The starting design is a 124-residue nanobody, and the calculation finds no reliable way to seat it on its target, a RelE/ParE family toxin from a type II toxin-antitoxin system of Corynebacterium. Every structure and every effect on binding described here comes from computation, not experiment.

Target sequence, possibly a single domain: MAGGFMYRNQIRWYAPGGESDPVSKREFKALSKEGQGALGAKLKRLAKAEIGVQDLRHIRGELYEVRVQVGGNHYRAMLIQDSPVHYIIL

Starting nanobody: QVQLVESGGGLVQAGGSLRLSCAASRRTDSFGAMAWFRQAPGKEREFVAKIYTDDDSTTYGDSVKGRFTISRDKGKNTVYLQMDSLKPEDTAVYYCAAADLPFALLDESGYDYWGQGTQVTVSS

Predicted starting complex, target first:
Amino acid sequence: MAGGFMYRNQIRWYAPGGESDPVSKREFKALSKEGQGALGAKLKRLAKAEIGVQDLRHIRGELYEVRVQVGGNHYRAMLIQDSPVHYIIL
Amino acid sequence: QVQLVESGGGLVQAGGSLRLSCAASRRTDSFGAMAWFRQAPGKEREFVAKIYTDDDSTTYGDSVKGRFTISRDKGKNTVYLQMDSLKPEDTAVYYCAAADLPFALLDESGYDYWGQGTQVTVSS
Repeated sequence: MAGGFMYRNQIRWYAPGGESDPVSKREFKALSKEGQGALGAKLKRLAKAEIGVQDLRHIRGELYEVRVQVGGNHYRAMLIQDSPVHYIIL
Repeated sequence: QVQLVESGGGLVQAGGSLRLSCAASRRTDSFGAMAWFRQAPGKEREFVAKIYTDDDSTTYGDSVKGRFTISRDKGKNTVYLQMDSLKPEDTAVYYCAAADLPFALLDESGYDYWGQGTQVTVSS
């Protein structure tokens, strides 16, 4: 039987030195539980190609912003689109 | 605190099979993904296989594709690695890993929780 939607996009933490615990990951993990949940859910949709860059705010060049609002709070993450199927969280 | 405990490692002759298990302290559905890595002496830790827990889709490292199968019991705490047609170059410590989010899953930075490892030795 046909399965669920597959992950078509790769999302990576910005890790220029190849580090296993990059600052971008640490900053995301320092968000509130609410922020991690809401931003994480939208990033998961991006990873599954349920949304694309046309659903994100374009800042300039390859730079985009993922934004969510929950309970009056705003959370955001900056992304670089490194290729049509590859994103880097800054 | 999440705990992952690997088991099923051991000594096996080339051409043989082993099945590794990884018991998590919570249901595997609570993670975004789970994976196996391995590290041979003097080498960097290498991605082996991953499974996305929402749709059970899988990805394999090139050196194990066609020989290894990652799986899990839906609704349970365990992920498995079935290793067939084993070669001496498969000798390594095998690590179970889990990620809260399904990001960067081909390298170590994507995983939040790690087991202690289980030794697999394949003799010629």

Residues are numbered sequentially along each chain, not by an antibody scheme. Every mutation is in the nanobody, and each variant is compared with the baseline, the best design up to that point.

What happens on changing glycine 110 to lysine, in CDR3? The calculation disfavors it. A long, positive side chain replaces a flexible backbone position, but neither design has a dependable pose, so no contact can be blamed.

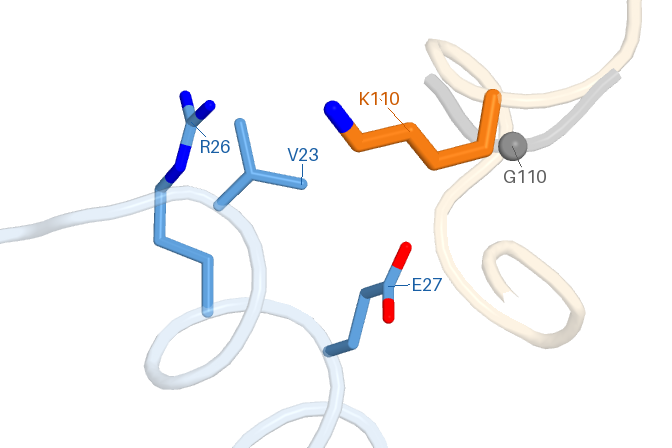
Glycine 110 to lysine near target Val23, Arg26 and Glu27, with the old binder overlaid on the new pose, the old residue gray, the new orange and target residues blue. In every panel, a dashed line is a polar contact in that particular model; the discussion ignores those that don't recur across predictions.

How does leucine 101 to arginine, also in CDR3, fare? It is disfavored. The loop trades a hydrophobic side chain for a charged one, and the nanobody's placement stays uncertain.

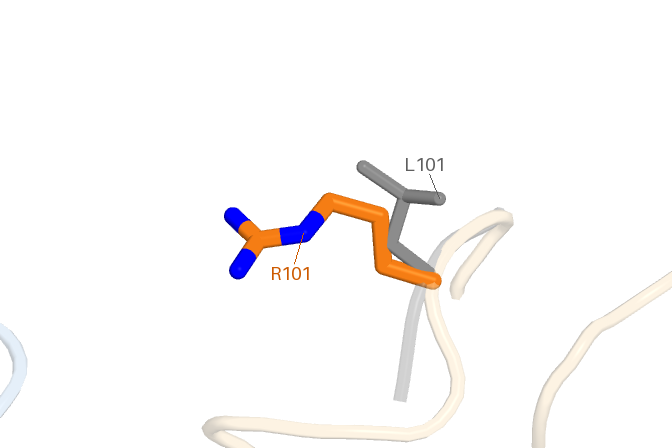
Leucine 101 to arginine, overlaid, with no target residue close enough to draw.

What about aspartate 112 to leucine, near the end of CDR3? The calculation disfavors this too. A negative charge is removed, and no trustworthy interface appears.

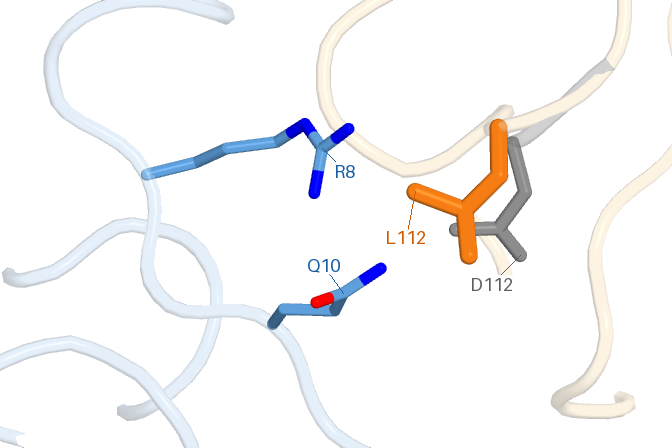
Aspartate 112 to leucine, overlaid, with target Arg8 and Gln10.

In CDR2, what comes of changing aspartate 54 to lysine? The charge reversal is disfavored, again without a settled pose to explain why.

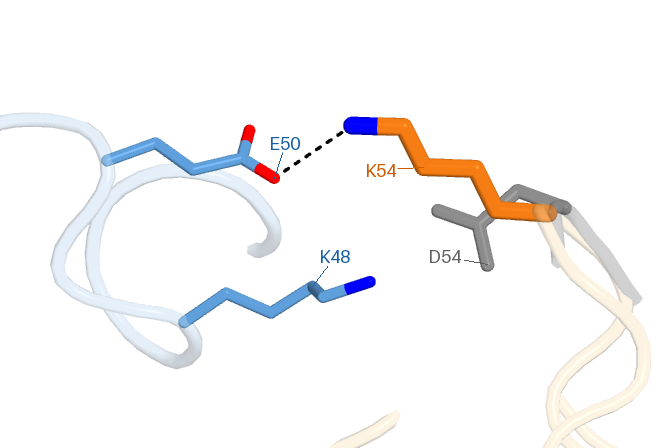
Aspartate 54 to lysine, overlaid, with target Lys48 and Glu50.

How do leucine 101 to proline and aspartate 112 to alanine fare together? The calculation disfavors the pair. Proline restricts the backbone and alanine removes a charge, but their effects cannot be separated, and the pose remains unresolved.

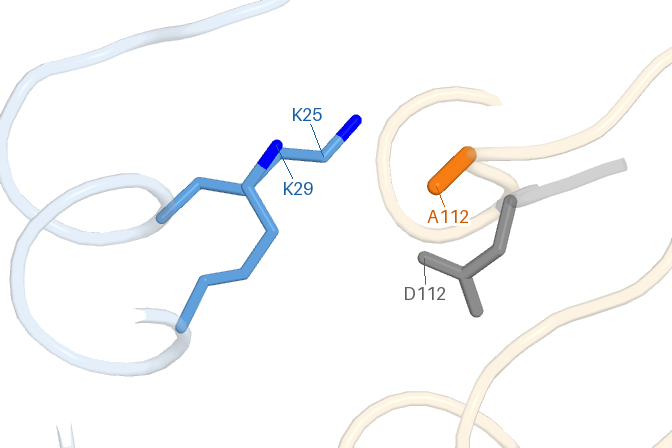
Aspartate 112 to alanine, with target Lys25 and Lys29.

What is the effect of aspartate 54 to glutamine? The calculation is essentially indifferent. The neutral amide avoids the penalty seen with lysine but yields no reliable pose, so Asp54 stays.

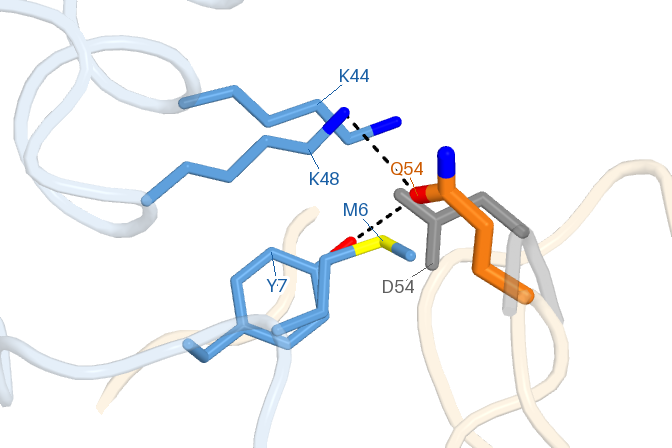
Aspartate 54 to glutamine, with target Met6, Tyr7, Lys44 and Lys48.

And aspartate 112 to tyrosine? This variant is disfavored, its placement still uncertain. Leucine, tyrosine and, in a pair, alanine have all fared worse here, which hints that the acid is useful. The starting design remains the baseline.

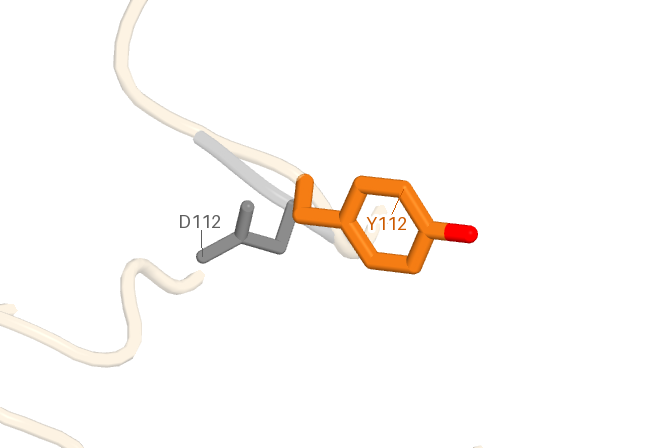
Aspartate 112 to tyrosine, overlaid, with no target residue close enough to draw.

What follows from changing tyrosine 52 to valine, in CDR2? The calculation strongly favors it, and this variant becomes the baseline. The nanobody now has a confident pose, with Val52 resting against Gly3, Gly4 and Tyr7 in the target's N-terminal stretch. A compact, branched hydrophobic side chain plausibly fits there more easily than a large ring, though there are no reliable earlier contacts to compare.

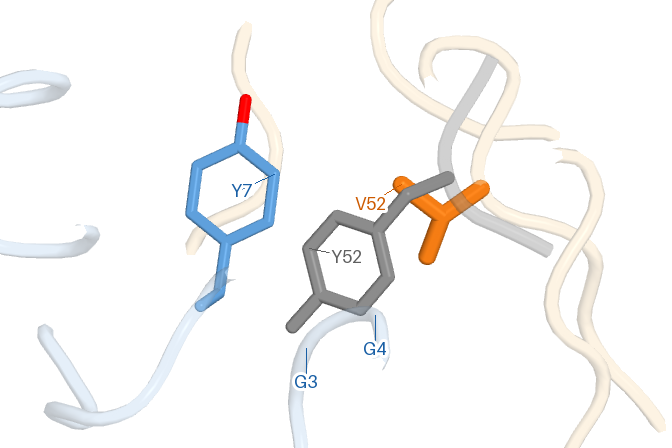
Tyrosine 52 to valine, with target Gly3, Gly4 and Tyr7.

How does CDR3 respond to aspartate 107 to glutamate together with serine 109 to alanine? The pair is favored, and both mutations join the baseline. Asp107 only grazes target Arg12, whereas Glu107, one methylene longer, forms a salt bridge with it. Ala109 does what serine did, lying against target Ser20 and Pro22 and making a backbone hydrogen bond with Lys25. Elsewhere, Val52 loses contact with target Gly4. The salt bridge is a likely source of the gain, but neither mutation is tested alone.

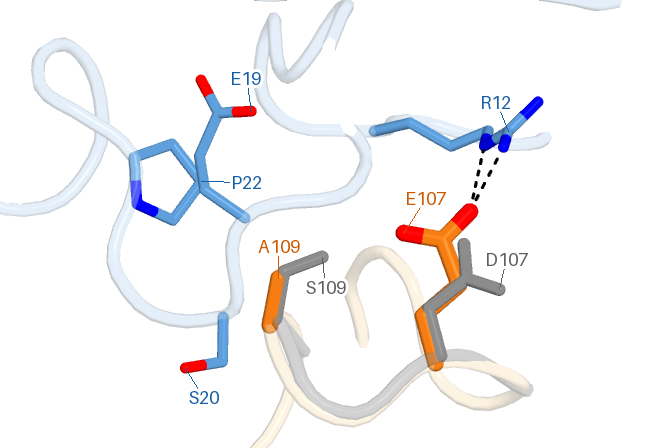
Aspartate 107 to glutamate and serine 109 to alanine, with target Arg12, Glu19, Ser20 and Pro22.

On this baseline, what does changing valine 52 to tyrosine do? The reversal is disfavored by the calculation. Either residue contacts target Tyr7, and the visible differences lie in CDR3, where Phe103 gains contact with target Trp13 and Leu101 loses target Lys44. The larger ring may shift how the whole nanobody sits. Valine stays.

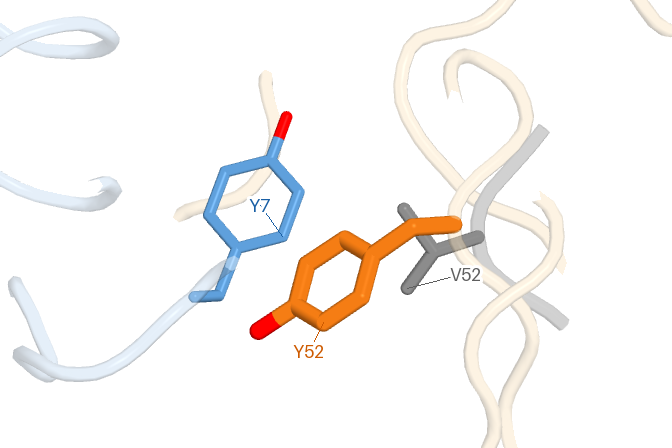
Valine 52 to tyrosine, with target Tyr7.

What if valine 52 to tyrosine is combined with alanine 104 to isoleucine, in CDR3? The calculation strongly disfavors the combination. Ala104 lies against target Arg12 and makes a backbone-to-backbone hydrogen bond with Ile11, in a target strand. Ile104 leans on Ile11 and Trp13 instead, and the hydrogen bond is gone. Tyr52 still touches target Tyr7, while Asp54 gains a salt bridge to target Lys44 and Leu101 loses contact with that lysine. The drop is larger than with tyrosine alone, suggesting that isoleucine adds a cost.

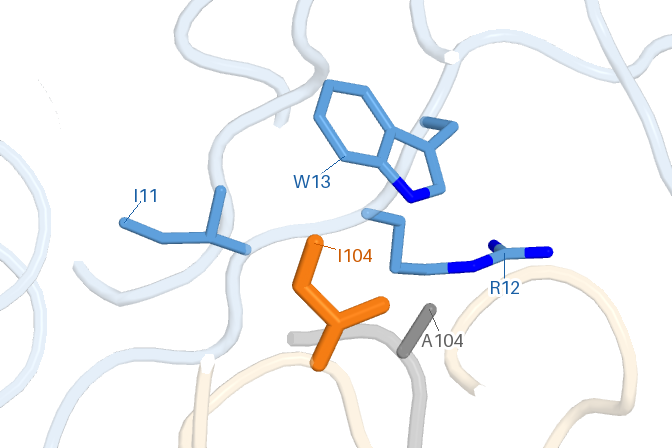
Alanine 104 to isoleucine, with target Ile11, Arg12 and Trp13.

How does alanine 104 to isoleucine fare by itself? It is disfavored, though less severely than the pair. Again, contact with target Ile11 and Trp13 replaces the backbone hydrogen bond and the contact with Arg12. Other residues shift: Asp54 swaps its salt bridge from target Lys48 to Lys44 and leaves Tyr7, Leu101 moves from Gly40 to Trp13, and Phe103 picks up Tyr7. A small side chain probably lets the two backbones approach, and extra hydrophobic bulk does not make up for losing that fit. Ala104 stays.

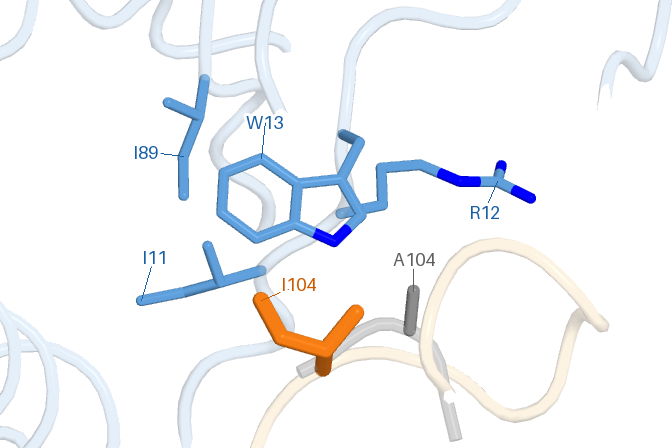
Alanine 104 to isoleucine, with target Ile11, Arg12, Trp13 and Ile89.

What results from serine 57 to asparagine, in CDR2? The calculation favors it, and Asn57 enters the baseline. Serine brushes target Gly3 and Gly4, and asparagine just as lightly brushes Gly4 and Phe5. These faint contacts do not explain the improvement.

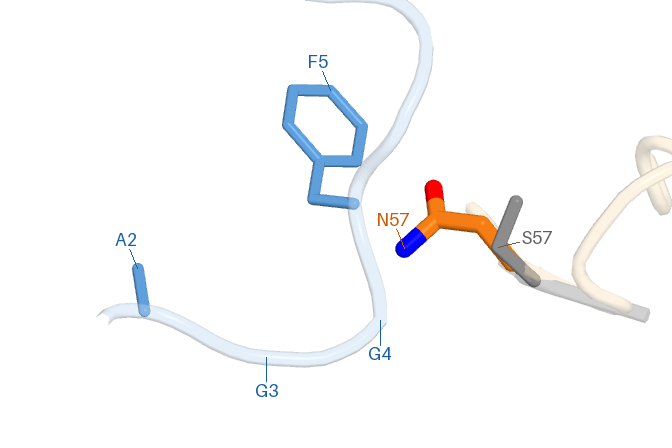
Serine 57 to asparagine, with target Ala2, Gly3, Gly4 and Phe5.

What does valine 52 to alanine bring? It is heavily disfavored. Alanine still touches target Tyr7, but Asp55 loses its hydrogen bond to the backbone of target Met6, and both Leu101 and Phe103 lose contact with target Lys44. Since tyrosine and alanine each fall short, valine appears to have the right size to hold CDR2 and CDR3 in place against the target. It is retained.

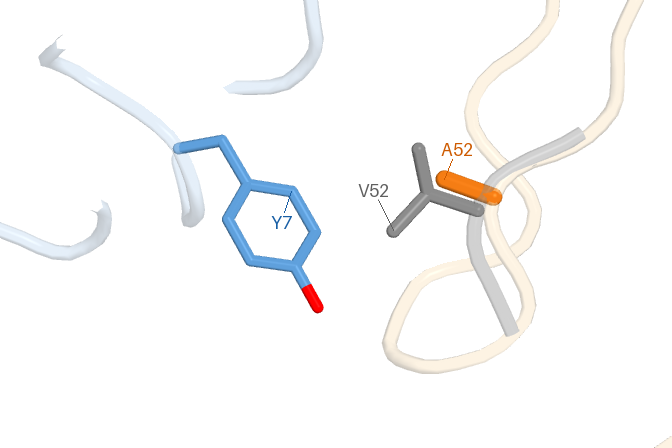
Valine 52 to alanine, with target Tyr7.

How does the design respond to leucine 101 to aspartate with tyrosine 111 to alanine, both in CDR3? The calculation strongly disfavors the variant, and the pose becomes unreliable. In the baseline, Leu101 nestles against Phe28, Gly40 and Lys44 on the target's helices, and Tyr111 makes a backbone hydrogen bond with target Lys25. Burying a charge in place of leucine would probably be costly, and removing the tyrosine ring may loosen the loop. Either could be responsible, and neither mutation is kept.

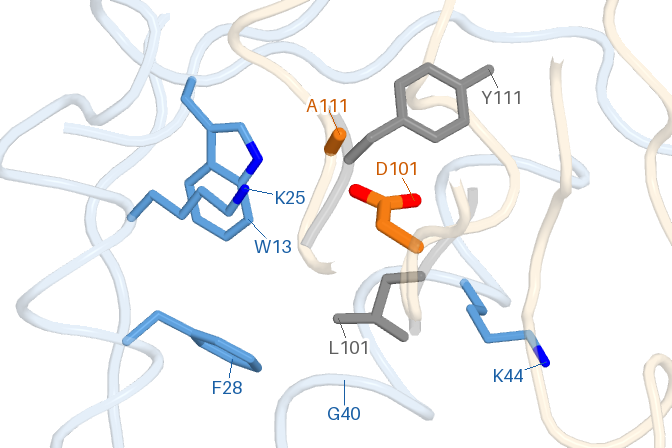
Leucine 101 to aspartate and tyrosine 111 to alanine, laid onto the earlier pose, with target Trp13, Lys25, Phe28, Gly40 and Lys44.

What about glutamate 107 to aspartate with alanine 109 to aspartate? This pair is sharply disfavored, leaving no dependable pose and the baseline unchanged. Shortening Glu107 may break its salt bridge with target Arg12, while Asp109 puts a charge where alanine sits against target Ser20 and Pro22, near the acidic Glu19. An earlier baseline held a pose with Asp107, so Asp109 is the likelier problem, although it is not tested alone.

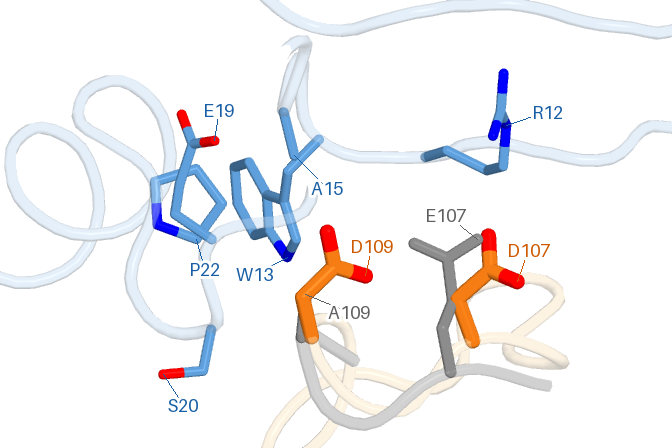
Glutamate 107 to aspartate and alanine 109 to aspartate, with target Arg12, Glu19, Ser20 and Pro22.

The best design overall carries tyrosine 52 to valine, serine 57 to asparagine, aspartate 107 to glutamate and serine 109 to alanine. The calculation strongly favors it over the start and models its interface with confidence.

Final nanobody: QVQLVESGGGLVQAGGSLRLSCAASRRTDSFGAMAWFRQAPGKEREFVAKIVTDDDNTTYGDSVKGRFTISRDKGKNTVYLQMDSLKPEDTAVYYCAAADLPFALLEEAGYDYWGQGTQVTVSS

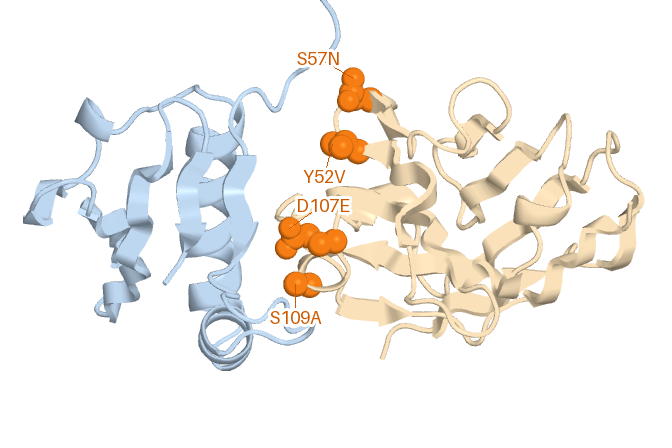
The final complex, with the target pale blue, the nanobody pale orange and side chains that differ from the start as orange spheres.

For this target, the predictions favor a hydrophobic CDR3 center with acidic residues around it. Nanobody Leu101, Pro102 and Phe103 gather around target Lys44, with Leu101 also covering Phe28 and Gly40, Pro102 meeting Tyr7, and Phe103 reaching Ile11, Leu43 and Ile89. The acids meet the target's basic residues: Asp54 pairs with Lys44 and Lys48, Asp100 with Lys29, Glu107 with Arg12, and Asp112 with Lys25 and Lys29. These pairings may explain why replacing Asp112 or reversing the charge of Asp54 is disfavored, although those variants lacked reliable poses.

Elsewhere, the predictions favor a close fit. Position 52 is best with a medium-sized hydrophobic valine against target Tyr7, while nearby Asp55 bonds to the backbone of target Met6. Asparagine is preferred to serine at 57 for unclear reasons. Small side chains suit 104, where the backbone bonds to target Ile11, and 109, which shares backbone hydrogen bonding to target Lys25 with Tyr111. The changes to avoid are a much larger or smaller residue at 52, added bulk at 104, and probably a charge at 101 or 109.